Side-chain recognition of phosphoribosyl-AMP cyclohydrolase by an antibody Fv

The target was phosphoribosyl-AMP cyclohydrolase, an enzyme of histidine biosynthesis. The site comprised the end of a helix, the loop after it, neighbouring strands and the amino terminus.

Target sequence: MSPIPDLTYNADGLIPCIVQDVDTREVLMMAWMNAESLRLTLERGETVFWSRSRQELWHKGATSGNTQTLVNLRYDCDADTVLALVHPAGPACHTGERTCFYRSFDQGVSPAEIG

Starting Fv: VH: QVQLQESGPGLVKPSETLSLTCTVSGFSVSDYLMHWVRQAPGKGLEWLGVIRGSGYSYYNTPFTSRLTISVDTSKNQFSLKLSSVTAADTAVYYCARATLLTFEHWGQGTLVTVSS VL: EIVLTQSPDFQSVTPKEKVTITCRASQSVEYGLHWYQQKPDQSPKLLIKHTSESASGIPSRFSGSGSGTDFTLTINSLEAEDAATYYCQQTNLLTATFGQGTKLEIK

Predicted starting complex, target first:
């Protein structure tokens, strides 16, 4: 029995990985994994992705120190999406934001801004 | 060739700090989860904690207040410090490397005796 | 925290017989369960990884099975050299846990 379940990768050999802060439950980012980056994620205990633009493995935070320590790894009912529960060491987004999902479809309107 | 070797004092006085180093070769400590396990004489294996190449560590619950595991990637070493020791901490201490979450490689173990 | 409970604590066995050792987890094990053999004054040696996969160089008489919370190590046709203490172990992504051990002696 392998520690990695039978996952459904797309035509490019990739599976999306949603990254969530295990303590706050905030969704931090989404990135892509292939079979090797997933294996390395388990081996290192930290998220390793596949960069589609650079066509290479991407160990999140290896240079910046903004690593994501793996606490749990789940997959969905179709086995075509992975959920990584992590302790983040720093910002998930290259912009310096804690989460990559910091912009809203709301055009900046909030209760405090109305008036 | 993968090798792990524990080193440190074999005798530690009660209330002092037990300090051990695991030196590895044939791989980089930064690429694997590295673990400490101990075994009191005549007793079973007890997991102490783990460290990642990033320096993030996690400890078995009874040891969280006394245990520090650290890594020195430039020397290819990781270490254990256990403070406020008592006779109950007398054990053979092993370092181990995980391979896909199993302990395939172990050091030979080093006996640490806590005695006045 | 997952607690692993082995049965029996001790067993005296005759060569050539089939031996089974069980390991019960307090909750479901996500990444499989592993088995180690330890002889006196030696480091533990990995026998079975991820429930049923033999580690490199392990004799075929050793096999593992189980799922969820119930796991078994089987030694078919016991050899004298198999006298040792056997430990089950699970590892999640943060921690590891060992069973208390099962000592086998040869009659």

Binder residues carry the prefix H: (heavy chain) or L: (light chain), target residues carry none, and numbering is sequential along each chain. All structures and binding outcomes described here were predicted by computation, and none came from an assay.

In the starting model, the heavy chain covered the helix end and loop from E43 to E46, while CDR-L3 lay on the strand from L70 to L73. Salt bridges joined H:D31 to R44 and L:E30 to R74. Each candidate was compared with the parent sequence, meaning the best design up to that point.

1. The first candidate carried L:S52T/L:L93Y and was predicted to underperform the parent sequence by a wide margin. L:S52 in CDR-L2 had hydrogen-bonded to the backbone of M1, and L:L93 in CDR-L3 had rested on L70, V71, N72 and L73. The candidate could not be placed reliably on the target, and neither swap could be blamed individually. Both were dropped.

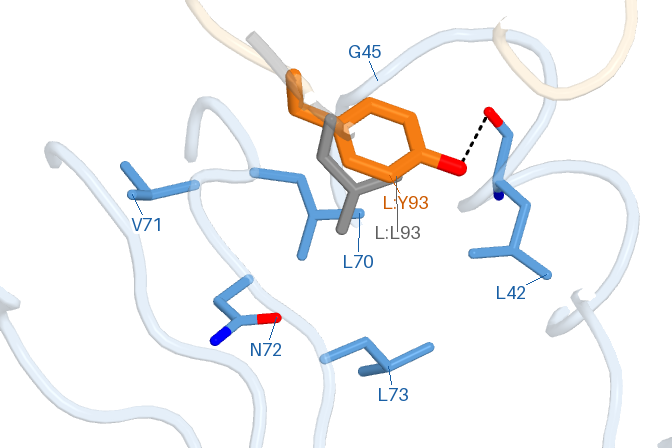
L:L93Y beside L42, G45 and L70 to L73, with the old side chain in gray, the new in orange and target residues in blue. Only one of the repeated predictions is pictured each time, with dashes for its possible hydrogen bonds; the discussion ignores those that don't recur across predictions.

2. After H:L33R in CDR-H1, the predicted affinity was lower. Leucine had packed against R44 and G45, whereas arginine made a hydrogen bond to the backbone of L42. The bond from L:S52 to M1 also disappeared. The new polar contact probably did not repay the lost packing and the cost of a positive charge near R44. Leucine stayed.

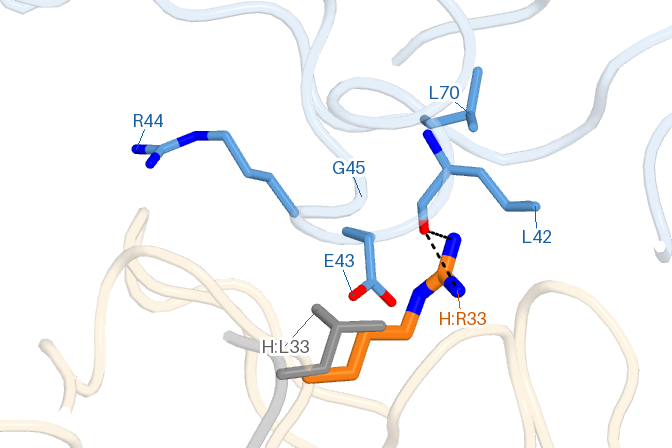
H:L33R with L42, E43, R44 and G45 of the target.

3. For the L:L93F candidate, computed binding was on par with that of the parent sequence. Phenylalanine kept L70, V71 and L73 and exchanged N72 for L42, while H:S30 lost its backbone hydrogen bond to R44. This largely nonpolar patch appeared to accept an aromatic ring without rewarding it, and the swap was not kept.

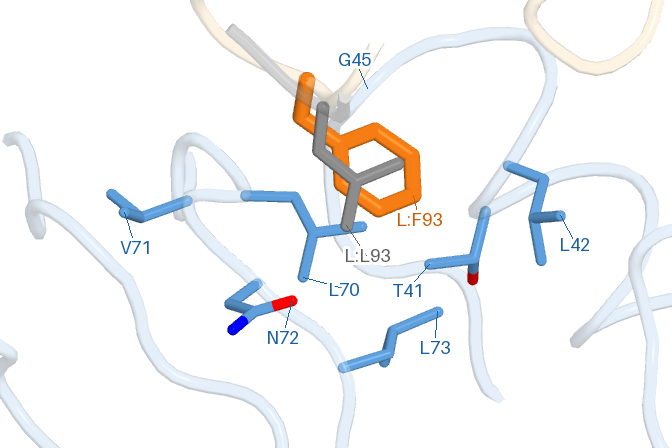
L:L93F with L42 and the strand from L70 to L73.

4. As a result of H:L33W, much of the predicted affinity was lost. No dependable model of the complex emerged, so the new contacts were unknown. The indole may have been too large for the space that leucine occupied against R44 and G45. The parent sequence stood.

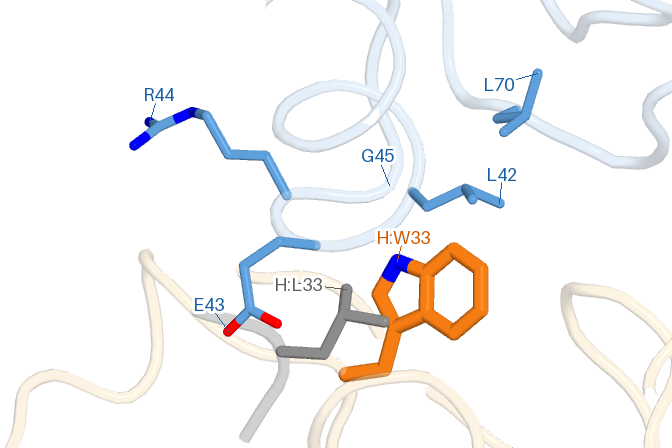
H:L33W beside target residues L42 to G45 and L70.

5. Assessed with H:E104A/L:L93I, the binder outperformed the parent sequence in the prediction. Isoleucine retained L70, V71 and N72 and reached L42 in place of L73. Elsewhere, H:L100 gained packing on P3 and L42, and H:Y58 formed a hydrogen bond to the target's H87. Position H:104 in CDR-H3 made no lasting target contact as either residue, so any effect of removing its charge was presumably indirect. This comparison could not divide the credit, and both swaps were carried forward.

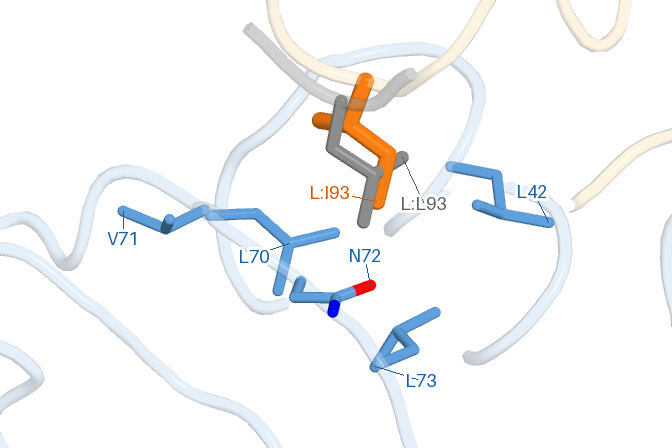
L:L93I with L42, L70, V71, N72 and L73.

6. After H:Y56R in CDR-H2, the modelled affinity was about the same. Arginine preserved the packing on T69 and both touched and hydrogen-bonded to the target's H87, while H:Y58 gained packing on those same residues. The cost of desolvating and ordering a flexible, charged side chain may have offset these additions. Tyrosine was retained.

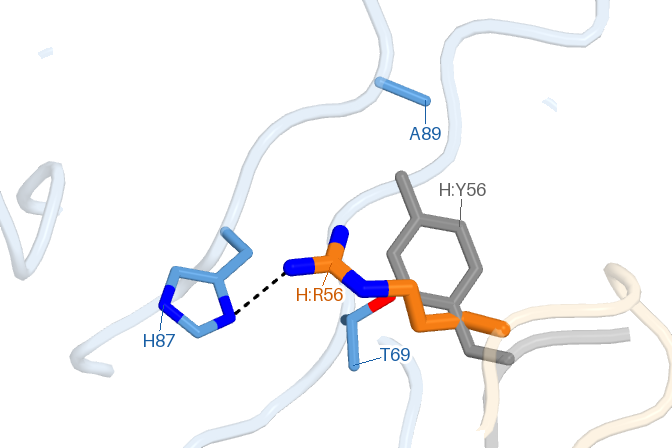
H:Y56R with target residues T69, H87 and A89.

7. The L:H50Y candidate was predicted to bind more strongly than the parent sequence. Histidine at this CDR-L2 position had touched only P3, but tyrosine spanned S2 and P3, and L:E53 came to rest on M1. Broader coverage of the amino terminus by the larger ring plausibly outweighed the loss of the hydrogen bond from H:Y58 to H87. The swap joined the parent sequence.

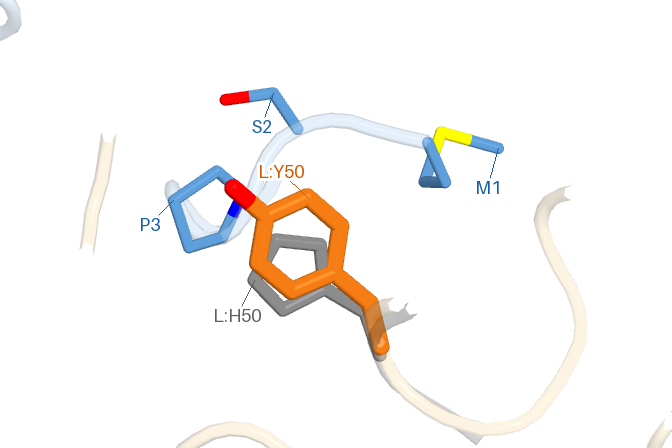
L:H50Y beside the amino-terminal residues M1, S2 and P3.

8. As a result of L:E53F, computed affinity fell sharply. Glutamate in CDR-L2 had lain against M1, whereas the candidate had no trustworthy bound arrangement from which to read a cause. A hydrophobic ring may have been ill suited to what was probably a solvent-exposed edge. Glutamate stayed.

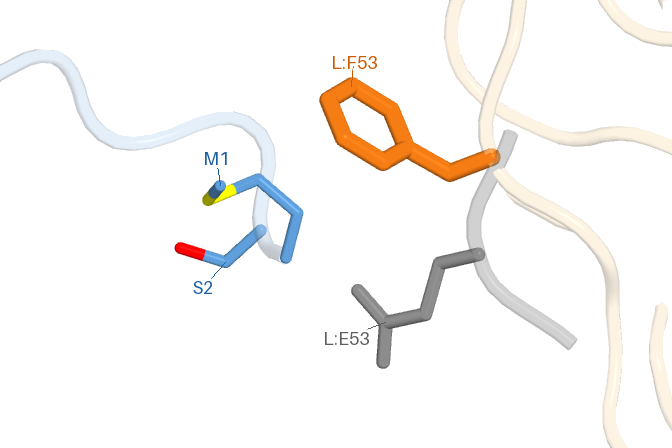
L:E53F with M1 and S2 of the target.

9. Assessed with the reversion L:I93L, the binder was predicted to perform like the parent sequence. Leucine held L70, V71 and N72 but not L42, and the contacts of H:L100 with P3 and L:Y31 with L42 lapsed. The near equivalence of the isomers suggested that H:E104A had contributed to the gain in candidate 5, although the background now included L:Y50. Isoleucine remained.

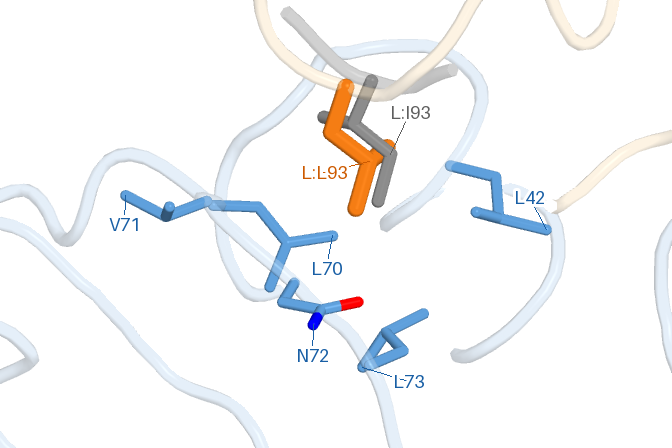
L:I93L beside L42 and strand residues L70 to L73.

10. After H:Y32K in CDR-H1, the expected affinity was lower. Packing of the ring on E43 gave way to a salt bridge with the same residue, and L:Y31 lost touch with L42. Surface ion pairs compete with water, and this one was apparently worth less than the broad aromatic contact. The swap was rejected.

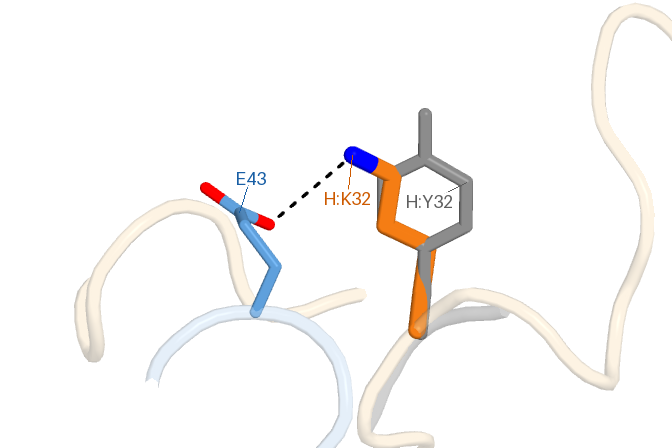
H:Y32K with the target's E43.

11. For the L:Y31Q candidate, predicted binding was far weaker than that of the parent sequence. The CDR-L1 tyrosine had bridged P3 and L42, while glutamine touched only M1. A slender polar amide probably could not replace a ring lying between nonpolar side chains. Tyrosine was kept.

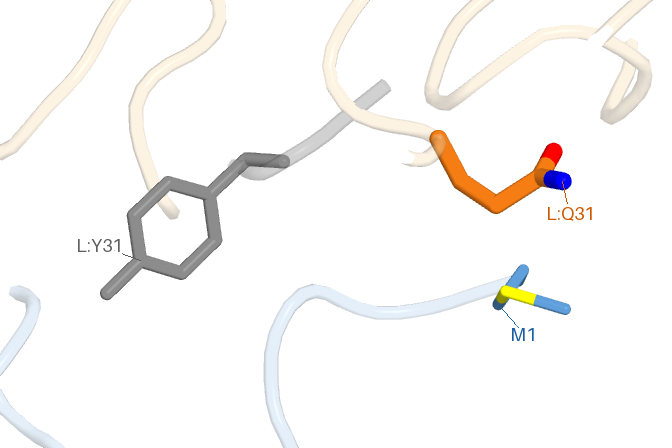
L:Y31Q near M1, with the earlier binder superimposed on the new pose.

12. As a result of H:L100I in CDR-H3, modelled affinity was lost. Leucine had contacted P3, R39, L42 and E43 and made a backbone hydrogen bond to E43. Isoleucine kept only the packing on P3 and E43, and L:E53 parted from M1. Branching closer to the main chain likely restricted its reach along the helix and disturbed the backbone geometry. The parent sequence was unchanged.

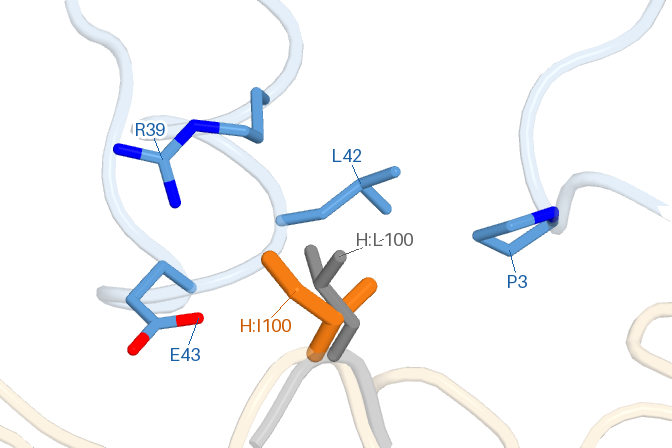
H:L100I with P3, R39, L42 and E43.

13. Assessed with L:I93W/L:L94Y, the binder was computed to underperform the parent sequence. Tryptophan added a hydrogen bond to the L42 backbone but gave up V71, which tyrosine touched as L:L94 had. L:Y31 gained a hydrogen bond to N72 and left L42, and H:L100 left R39. The added bulk in CDR-L3 may have displaced neighbouring loops, though neither swap was tested alone. Neither was kept.

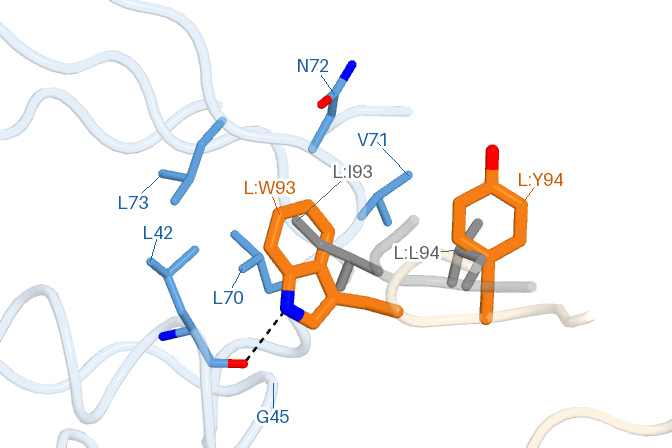
L:I93W/L:L94Y with L42, G45 and L70 to L73.

14. After H:R52N in CDR-H2, the predicted affinity was much higher. In the parent sequence, arginine merely leaned on T69. Asparagine hydrogen-bonded to T69 and the G45 backbone and packed against E46. Around it, H:L33 gained contact with G45, H:S54 bonded to T67 and L:L94 reached T69, although L:Y31 lost L42. The short amide, both a donor and an acceptor, seemed to let the surrounding residues seat more closely. This candidate became the parent sequence.

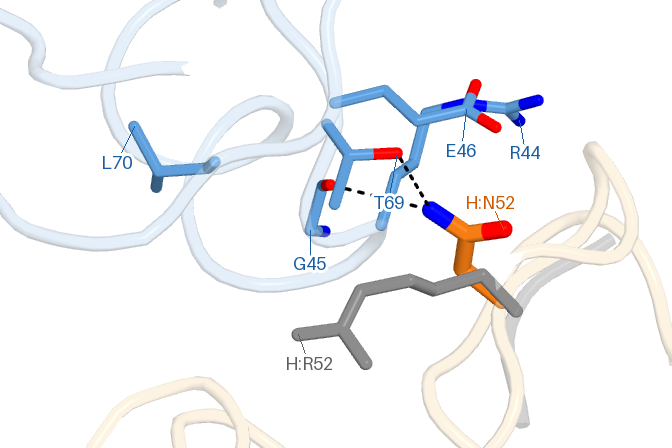
H:R52N with R44, G45, E46, T69 and L70.

15. The L:I93E candidate was expected to bind far more weakly than the parent sequence. Isoleucine had covered L42, L70, V71 and N72, but with glutamate the placement of the binder was uncertain. Burying a carboxylate on this mostly hydrophobic patch was the likely penalty, and the swap was discarded.

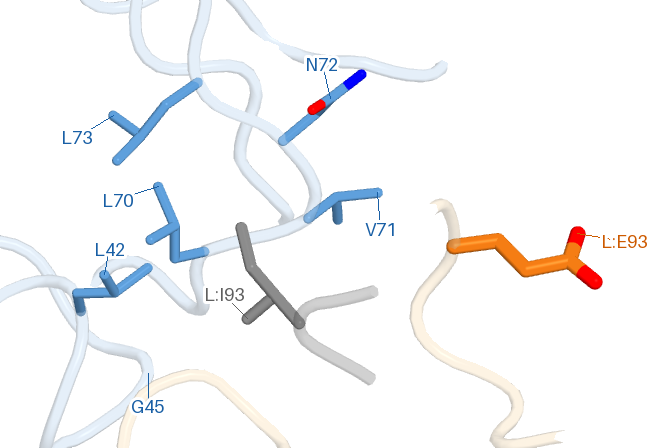
L:I93E beside L42 and L70 to L73, with the candidate superimposed on the earlier design's pose.

16. As a result of H:N52V/L:E53Y, predicted affinity dropped greatly. Valine still touched E46 but could not make the hydrogen bonds to G45 and T69. Tyrosine packed on M1 and bonded to its backbone, where glutamate had only grazed S2. Also lost were the bond from H:S54 to T67, the packing of H:L100 on R39 and the salt bridge from L:E30 to R74. Removal of the amide was a plausible cause, but a ring at L:53 had also fared badly in candidate 8, so either swap could have contributed. Both were dropped.

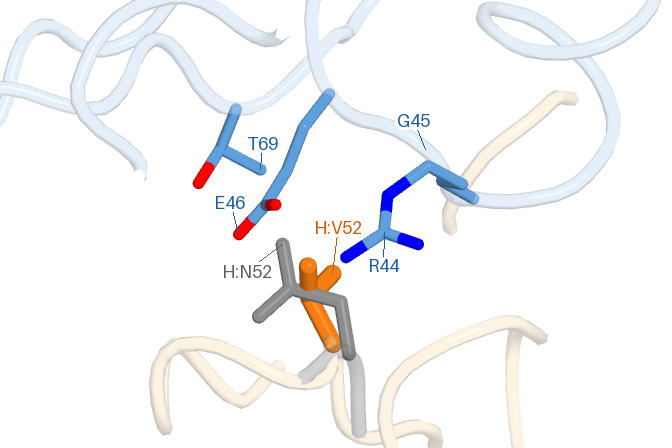
H:N52V with R44, G45, E46 and T69.

The best design overall was candidate 14, which carried H:R52N/H:E104A/L:H50Y/L:L93I relative to the start. It was predicted to bind far better than the starting Fv, and its interface was modelled with confidence.

Final Fv: VH: QVQLQESGPGLVKPSETLSLTCTVSGFSVSDYLMHWVRQAPGKGLEWLGVINGSGYSYYNTPFTSRLTISVDTSKNQFSLKLSSVTAADTAVYYCARATLLTFAHWGQGTLVTVSS VL: EIVLTQSPDFQSVTPKEKVTITCRASQSVEYGLHWYQQKPDQSPKLLIKYTSESASGIPSRFSGSGSGTDFTLTINSLEAEDAATYYCQQTNILTATFGQGTKLEIK

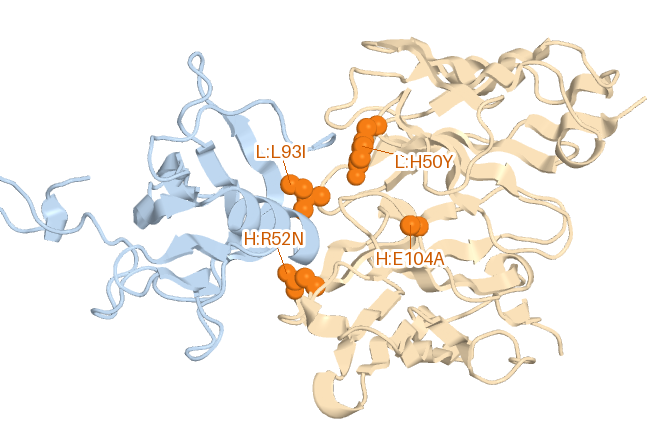
The whole final complex, with the target in pale blue, the binder in pale orange and the side chains that differ from the start as orange spheres.

At the helix end, the predictions favored close packing by a tyrosine at H:32 and leucines at H:33 and H:100. Between G45 and T69 they favored a short, neutral hydrogen-bonding side chain, and asparagine at H:52 gave the largest gain. The patch around L42, L70 and V71 called for a hydrophobic residue at L:93, where isoleucine and phenylalanine each performed like leucine. Near P3, tyrosines at L:31 and L:50 were preferred. The salt bridges from H:D31 and L:E30 were present in the final model, but no swap tested them.

The predictions disfavored arginine or tryptophan at H:33, lysine at H:32, isoleucine at H:100, glutamine at L:31, phenylalanine at L:53 and glutamate at L:93. Tyrosine and tryptophan in CDR-L3 and valine at H:52 were suspect only on the evidence of paired swaps. An added hydrogen bond or salt bridge did not by itself improve predicted binding, and polar contacts appeared most useful where the surrounding packing tightened with them.